# A nanobody against an alphaproteobacterial plasmid stabilization protein

The starting design is a nanobody that meets its target, a plasmid stabilization protein from Alphaproteobacteria, with all three complementarity-determining regions (CDRs). All structures and effects on binding described here are computed predictions, not laboratory measurements.

Target sequence: MTGYRLSPEAEKDVHFIRLYLTKNGGARVARYVLRELRQAIRLLAERPEIGHSRADLTDAPVKFWSVFSYLIIYDPVSTPLSVVRVLHGRRDVEHDLAEALPNSKSGN

Starting nanobody: QLQLVESGGGLVQAGGSMRLSCAASGSILLYEYGWHRQAPGKQRELVAAINFYRTSYDDSVKGRFTISRDNTKNTVYLQMNSLKVEDTAVYYCARLSLGKGEADYWGQGTQVTVSS

Numbering is sequential along each chain, with no antibody scheme applied. In CDR1, Leu30 and Tyr31 rest against the target's Phe68, while Glu32 hydrogen-bonds to the backbone of target Arg90. CDR2 lays Phe52 and Tyr53 against the helix bearing target Tyr20, and the binder's Arg54 pairs with target Asp92 and Asp96. From CDR3, Leu98 reaches target Leu71 and Gly89.

Each variant carries one mutation in the nanobody and is compared with the baseline, the best design up to that point.

## Proline in place of Tyr31

This CDR1 variant ranks far lower than the starting design. Tyrosine lies against target Phe68 and Ser69, whereas proline yields no reliable pose. Losing the aromatic ring and constraining the backbone may both contribute.

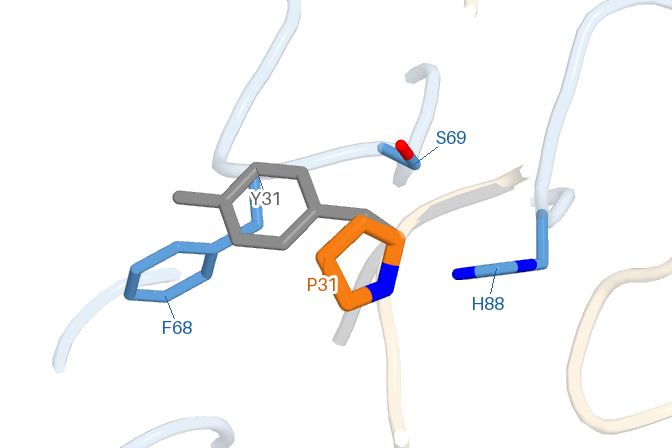
Proline (orange) in place of Tyr31 (gray), laid onto the earlier pose, with target Phe68, Ser69 and His88 (blue). Only one of the repeated predictions is pictured each time, with dashes for its possible hydrogen bonds; only those that persist from model to model count as bonds in the text.

## Arginine in place of Tyr53

Arginine at this CDR2 position is predicted to be helpful and joins the baseline. It gives up tyrosine's contacts with target Tyr20 and His88, keeps Phe16, and forms a salt bridge with Asp92. A positive charge plausibly suits this acidic neighbor better than a phenol does.

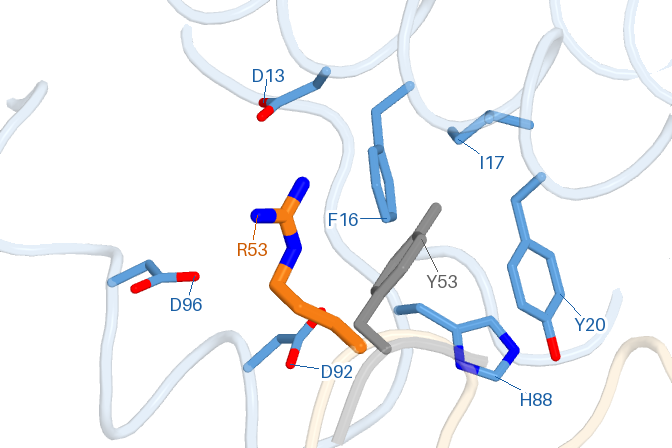
Arginine in place of Tyr53, with target Phe16, Tyr20, His88 and Asp92.

## Arginine in place of Tyr31

A much weaker binder is expected, so Tyr31 stays. The nanobody adopts a different pose, exchanging tyrosine's contact with target Phe68 for arginine's salt bridge to target Glu99 and hydrogen bond to the backbone of target Leu97. These polar links apparently cannot replace the original fit.

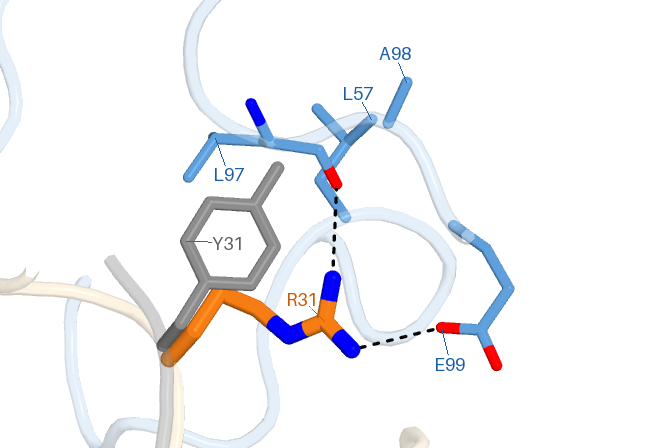
Arginine in place of Tyr31, with the old binder laid onto the new pose near target Leu97 and Glu99.

## Alanine in place of Gly99

This CDR3 variant ranks higher and becomes the baseline. Glycine's backbone bonds to target Arg90; in a shifted pose, alanine's bonds to Ser66, and the residue nestles against the target strand from Phe64 to Ser66. The methyl group probably helps seat the loop. Elsewhere, binder Leu30 trades target Leu21 and His88 for Tyr32 and a further hydrogen bond to Ser69.

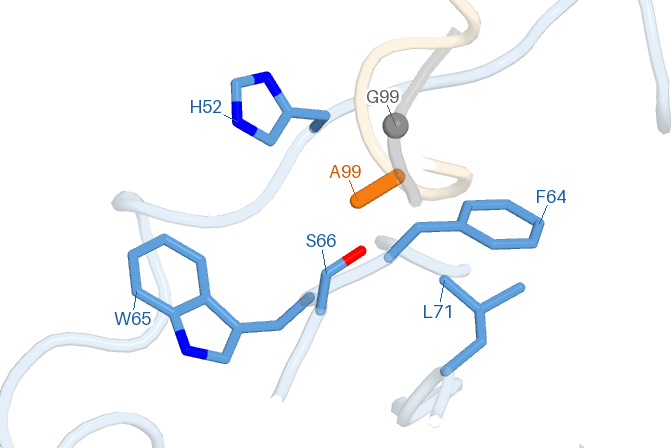
Alanine in place of Gly99, with the old binder laid onto the new pose near target Phe64, Trp65 and Ser66.

## Tryptophan in place of Leu30

Predicted to be very harmful, this CDR1 mutation is dropped. Leucine fits against target Tyr32, Val33 and Phe68 while its backbone bonds to Ser69. With tryptophan the complex cannot be modelled confidently, perhaps because the indole is too large.

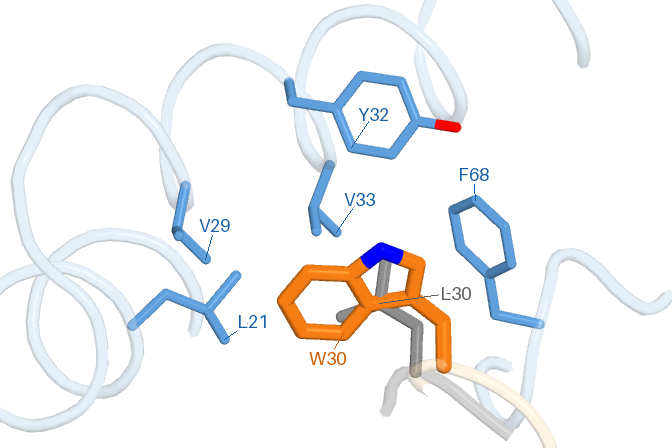
Tryptophan in place of Leu30, with target Val29, Tyr32, Val33 and Phe68.

## Phenylalanine in place of Arg53

The variant ranks far lower, and arginine remains. Both residues touch target Tyr20 and His88, but phenylalanine leaves Phe16 for Leu21 and Asn24. Binder Glu32 and Arg54 also lose hydrogen bonds to the target backbone, suggesting that the ring settles at the expense of polar contacts elsewhere.

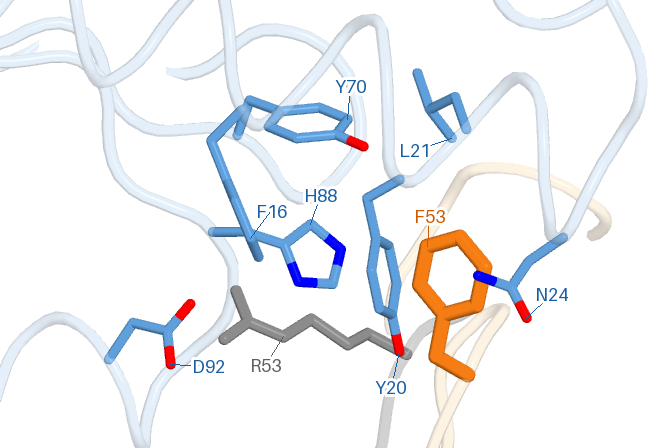
Phenylalanine in place of Arg53, with target Phe16, Tyr20, Leu21 and Asn24.

## Valine in place of Leu30

Valine is expected to make a far weaker binder and is not kept. Leucine's fit against target Tyr32, Val33 and Phe68 gives way to an uncertain pose. Since both smaller and larger hydrophobic residues fare badly, shape seems to matter here.

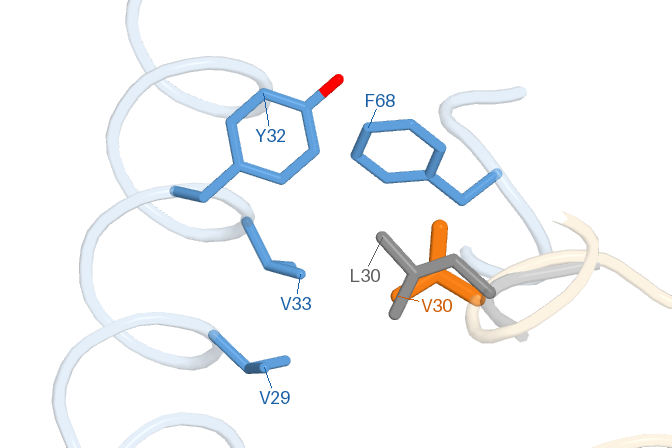
Valine in place of Leu30, with target Tyr32, Val33 and Phe68.

## Tyrosine in place of Arg53

Restoring the original residue ranks lower, leaving the baseline unchanged. Tyrosine hydrogen-bonds to target Tyr70 but lacks arginine's contact with Phe16, and binder Arg54 loses its bond to the backbone of target His88. The hydroxyl bond may explain why tyrosine costs less than phenylalanine.

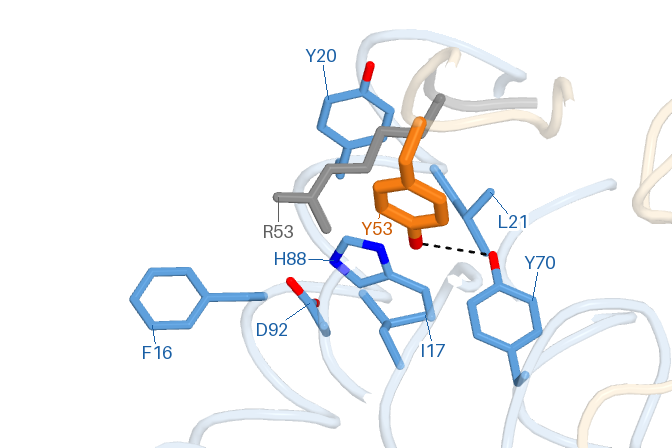
Tyrosine in place of Arg53, with target Phe16, Tyr20, Tyr70 and His88.

## Methionine in place of Ser56

This CDR2 mutation is predicted to be strongly harmful and is discarded. Serine has no persistent target contact, and the variant has no dependable pose, so contacts do not explain the loss.

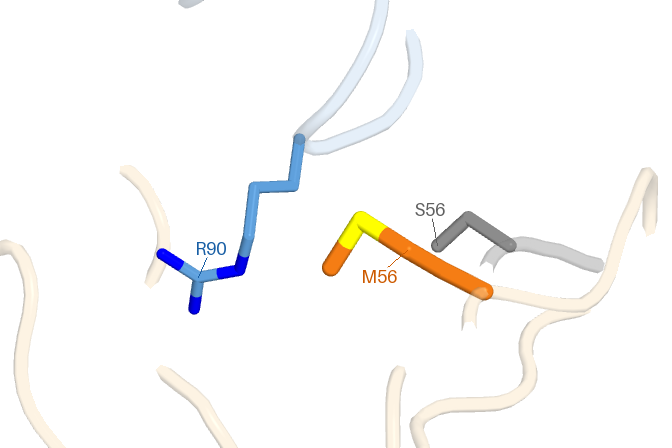
Methionine in place of Ser56, with target Arg90.

## Arginine in place of Lys100

A stronger binder is expected from this CDR3 mutation, which is carried forward. Both side chains lie against target His52. The flat guanidinium group may suit the histidine ring better, although the contacts show no difference.

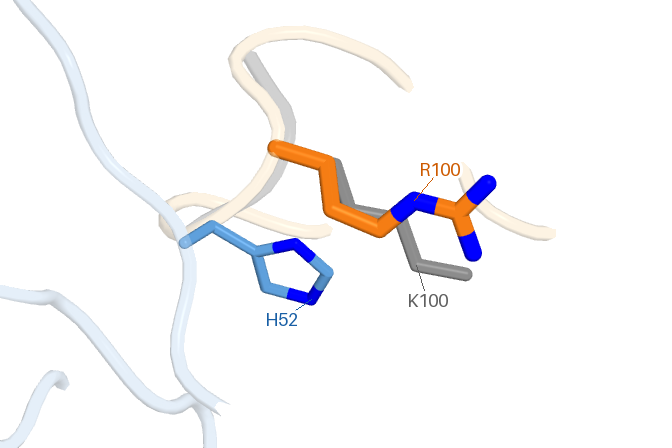
Arginine in place of Lys100, with target His52.

## Tyrosine in place of Ser56

Tyrosine ranks far lower, so serine stays. Unlike serine, it reaches target Arg91, but the pose shifts: binder Leu30 loses target Tyr32 and a hydrogen bond to Ser69, moving against Leu21. Bulk at position 56 may unsettle the wider interface.

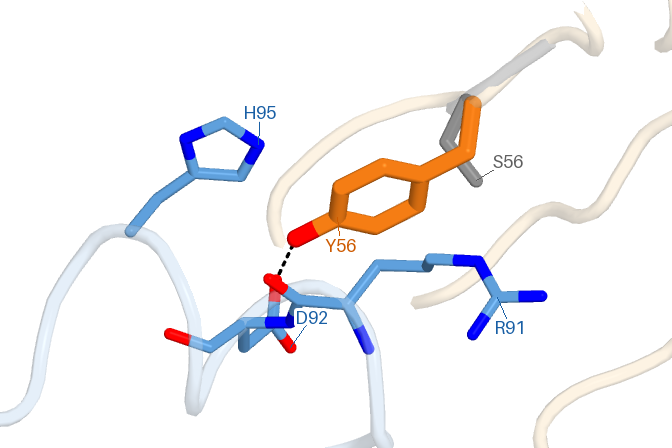
Tyrosine in place of Ser56, with the old binder laid onto the new pose near target Arg91, Asp92 and His95.

## Threonine in place of Arg100

The mutation is predicted to be harmful and is set aside. Threonine still touches target His52, though its short side chain probably covers less of the ring. Binder Arg53 regains its intermittent salt bridge with target Asp92, while binder Arg54 loses its bond to the backbone of target His88.

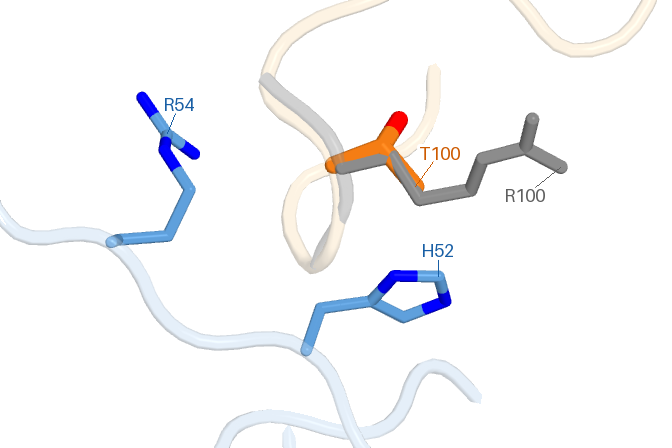
Threonine in place of Arg100, with target His52 and Arg54.

## Aspartate in place of Phe52

This CDR2 variant ranks lower, and the baseline holds. Phenylalanine spreads across target Tyr20, Leu21, Asn24 and Gly25, whereas aspartate only hydrogen-bonds to His88. That appears a poor exchange for covering the helix with a nonpolar ring.

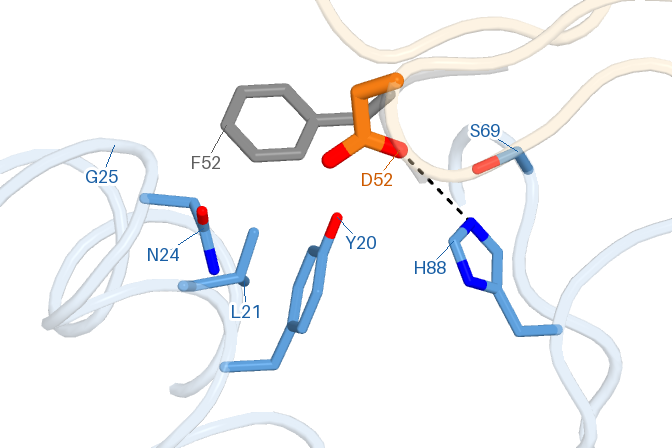
Aspartate in place of Phe52, with target Tyr20, Leu21, Asn24 and His88.

## Glycine in place of Arg100

With glycine, a much weaker binder is expected, and arginine is retained. Contact with target His52 disappears, and glycine merely grazes the target's Arg54 and Arg90. The pose shifts, taking binder Leu30 off target Tyr32, which suggests that a side chain at position 100 helps orient the whole nanobody.

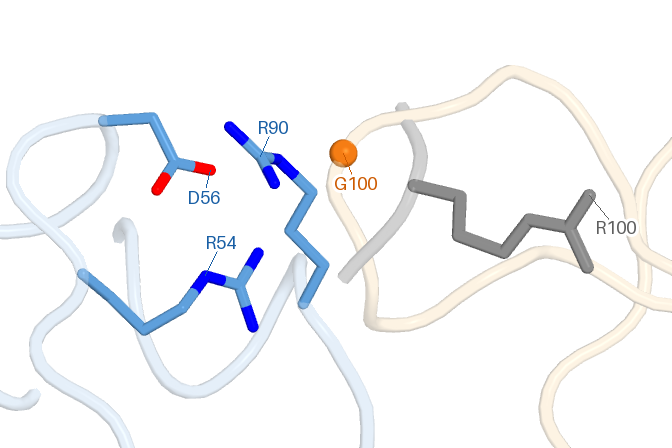
Glycine in place of Arg100, with the old binder laid onto the new pose near target Arg54, Asp56 and Arg90.

## Asparagine in place of Ser97

Asparagine is predicted to be helpful at this CDR3 position and enters the baseline. Serine only brushes target Ser66, while asparagine hydrogen-bonds to it. The longer side chain probably closes the gap to a residue already held by binder Ala99.

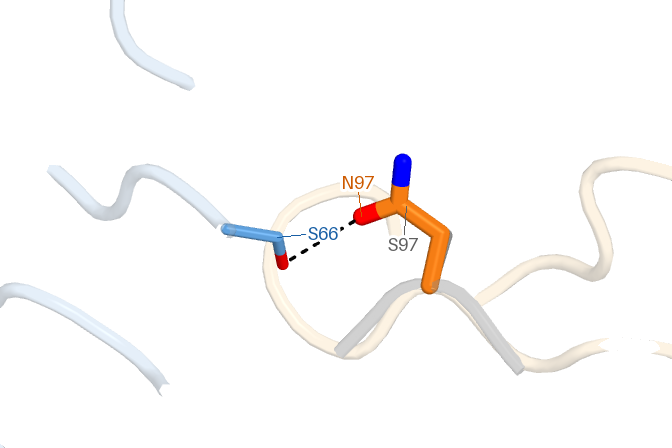
Asparagine in place of Ser97, with target Ser66.

## Phenylalanine in place of Ala99

The variant ranks far lower and is not adopted. Alanine sits close against target Phe64, Trp65 and Ser66, but phenylalanine gives no trustworthy pose. There seems to be room for a methyl group but not a ring.

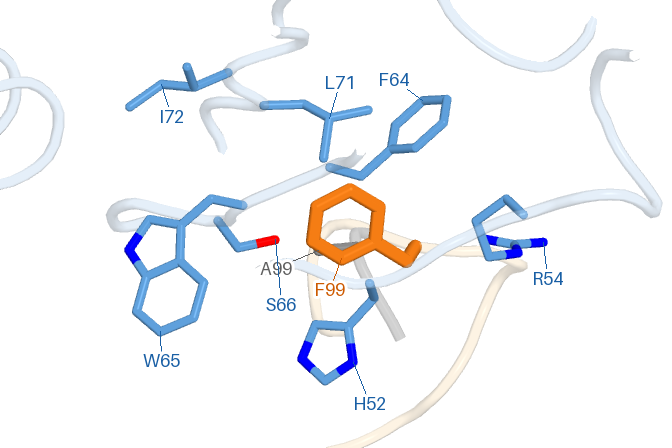
Phenylalanine in place of Ala99, laid onto the earlier pose, with target Phe64, Trp65 and Ser66.

## Leucine in place of Glu32

This CDR1 mutation is predicted to be severely harmful, so glutamate remains. Glu32 lies along target Gly89 and Arg90 and hydrogen-bonds to the latter's backbone. Leucine's side chain cannot make that bond, which may be why no convincing pose emerges.

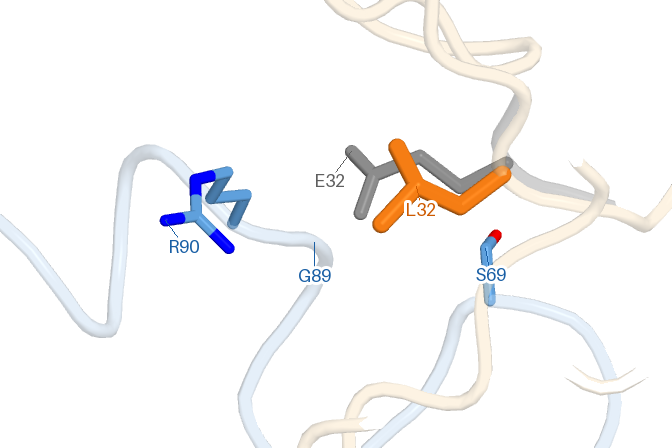
Leucine in place of Glu32, laid onto the earlier pose, with target Ser69, Gly89 and Arg90.

## Tyrosine in place of Asn51

Expected to be a far weaker binder, this CDR2 variant is dropped. Asparagine touches target His88; tyrosine adds Ser69 and a hydrogen bond to Tyr70. However, binder Arg53 loses target Phe16 and Tyr20, and binder Glu32 loses target Gly89. The larger residue appears to displace its neighbors.

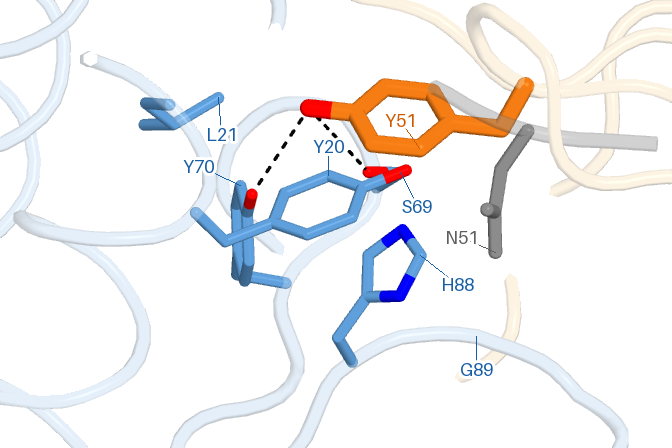
Tyrosine in place of Asn51, with target Tyr20, Ser69, Tyr70 and His88.

## The final design and what the target favors

The best design combines arginine in place of Tyr53, asparagine in place of Ser97, alanine in place of Gly99 and arginine in place of Lys100. It ranks far higher than the starting design, and its interface is predicted with confidence.

Final nanobody: QLQLVESGGGLVQAGGSMRLSCAASGSILLYEYGWHRQAPGKQRELVAAINFRRTSYDDSVKGRFTISRDNTKNTVYLQMNSLKVEDTAVYYCARLNLARGEADYWGQGTQVTVSS

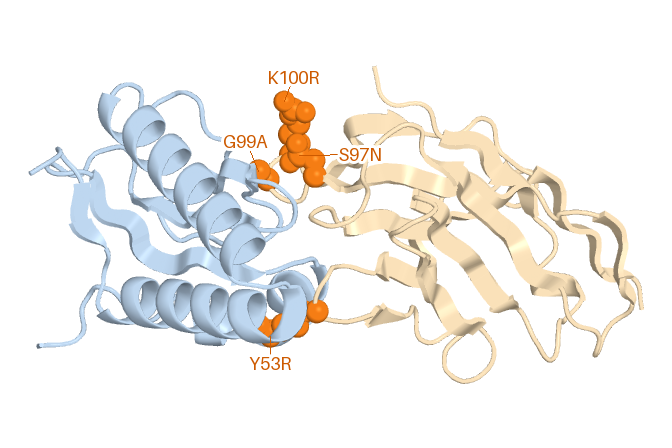
The final complex, with the target pale blue, the binder pale orange and the mutated side chains as orange spheres.

In CDR1, the predictions favor leucine at 30 for the target's hydrophobic patch around Val33, tyrosine at 31 against target Phe68, and glutamate at 32 for the backbone of target Arg90. In CDR2, they favor a compact asparagine at 51, a nonpolar ring at 52 on the target helix, and arginine at 53 between target Phe16 and Asp92.

CDR3 does best with an amide at 97 to reach target Ser66, a methyl group at 99 against the strand, and arginine at 100 beside target His52. The binder's Leu46, Arg54 and Leu98 also contribute contacts, though no variant tests them.

The predictions disfavor bulk at binder positions 51, 56 and 99, resizing Leu30, shortening Arg100, proline or arginine at 31, aspartate at 52, and nonpolar replacements at 32 and 53. A new local contact is a poor guide by itself: several variants gain one yet rank lower, with contacts lost in a neighboring loop.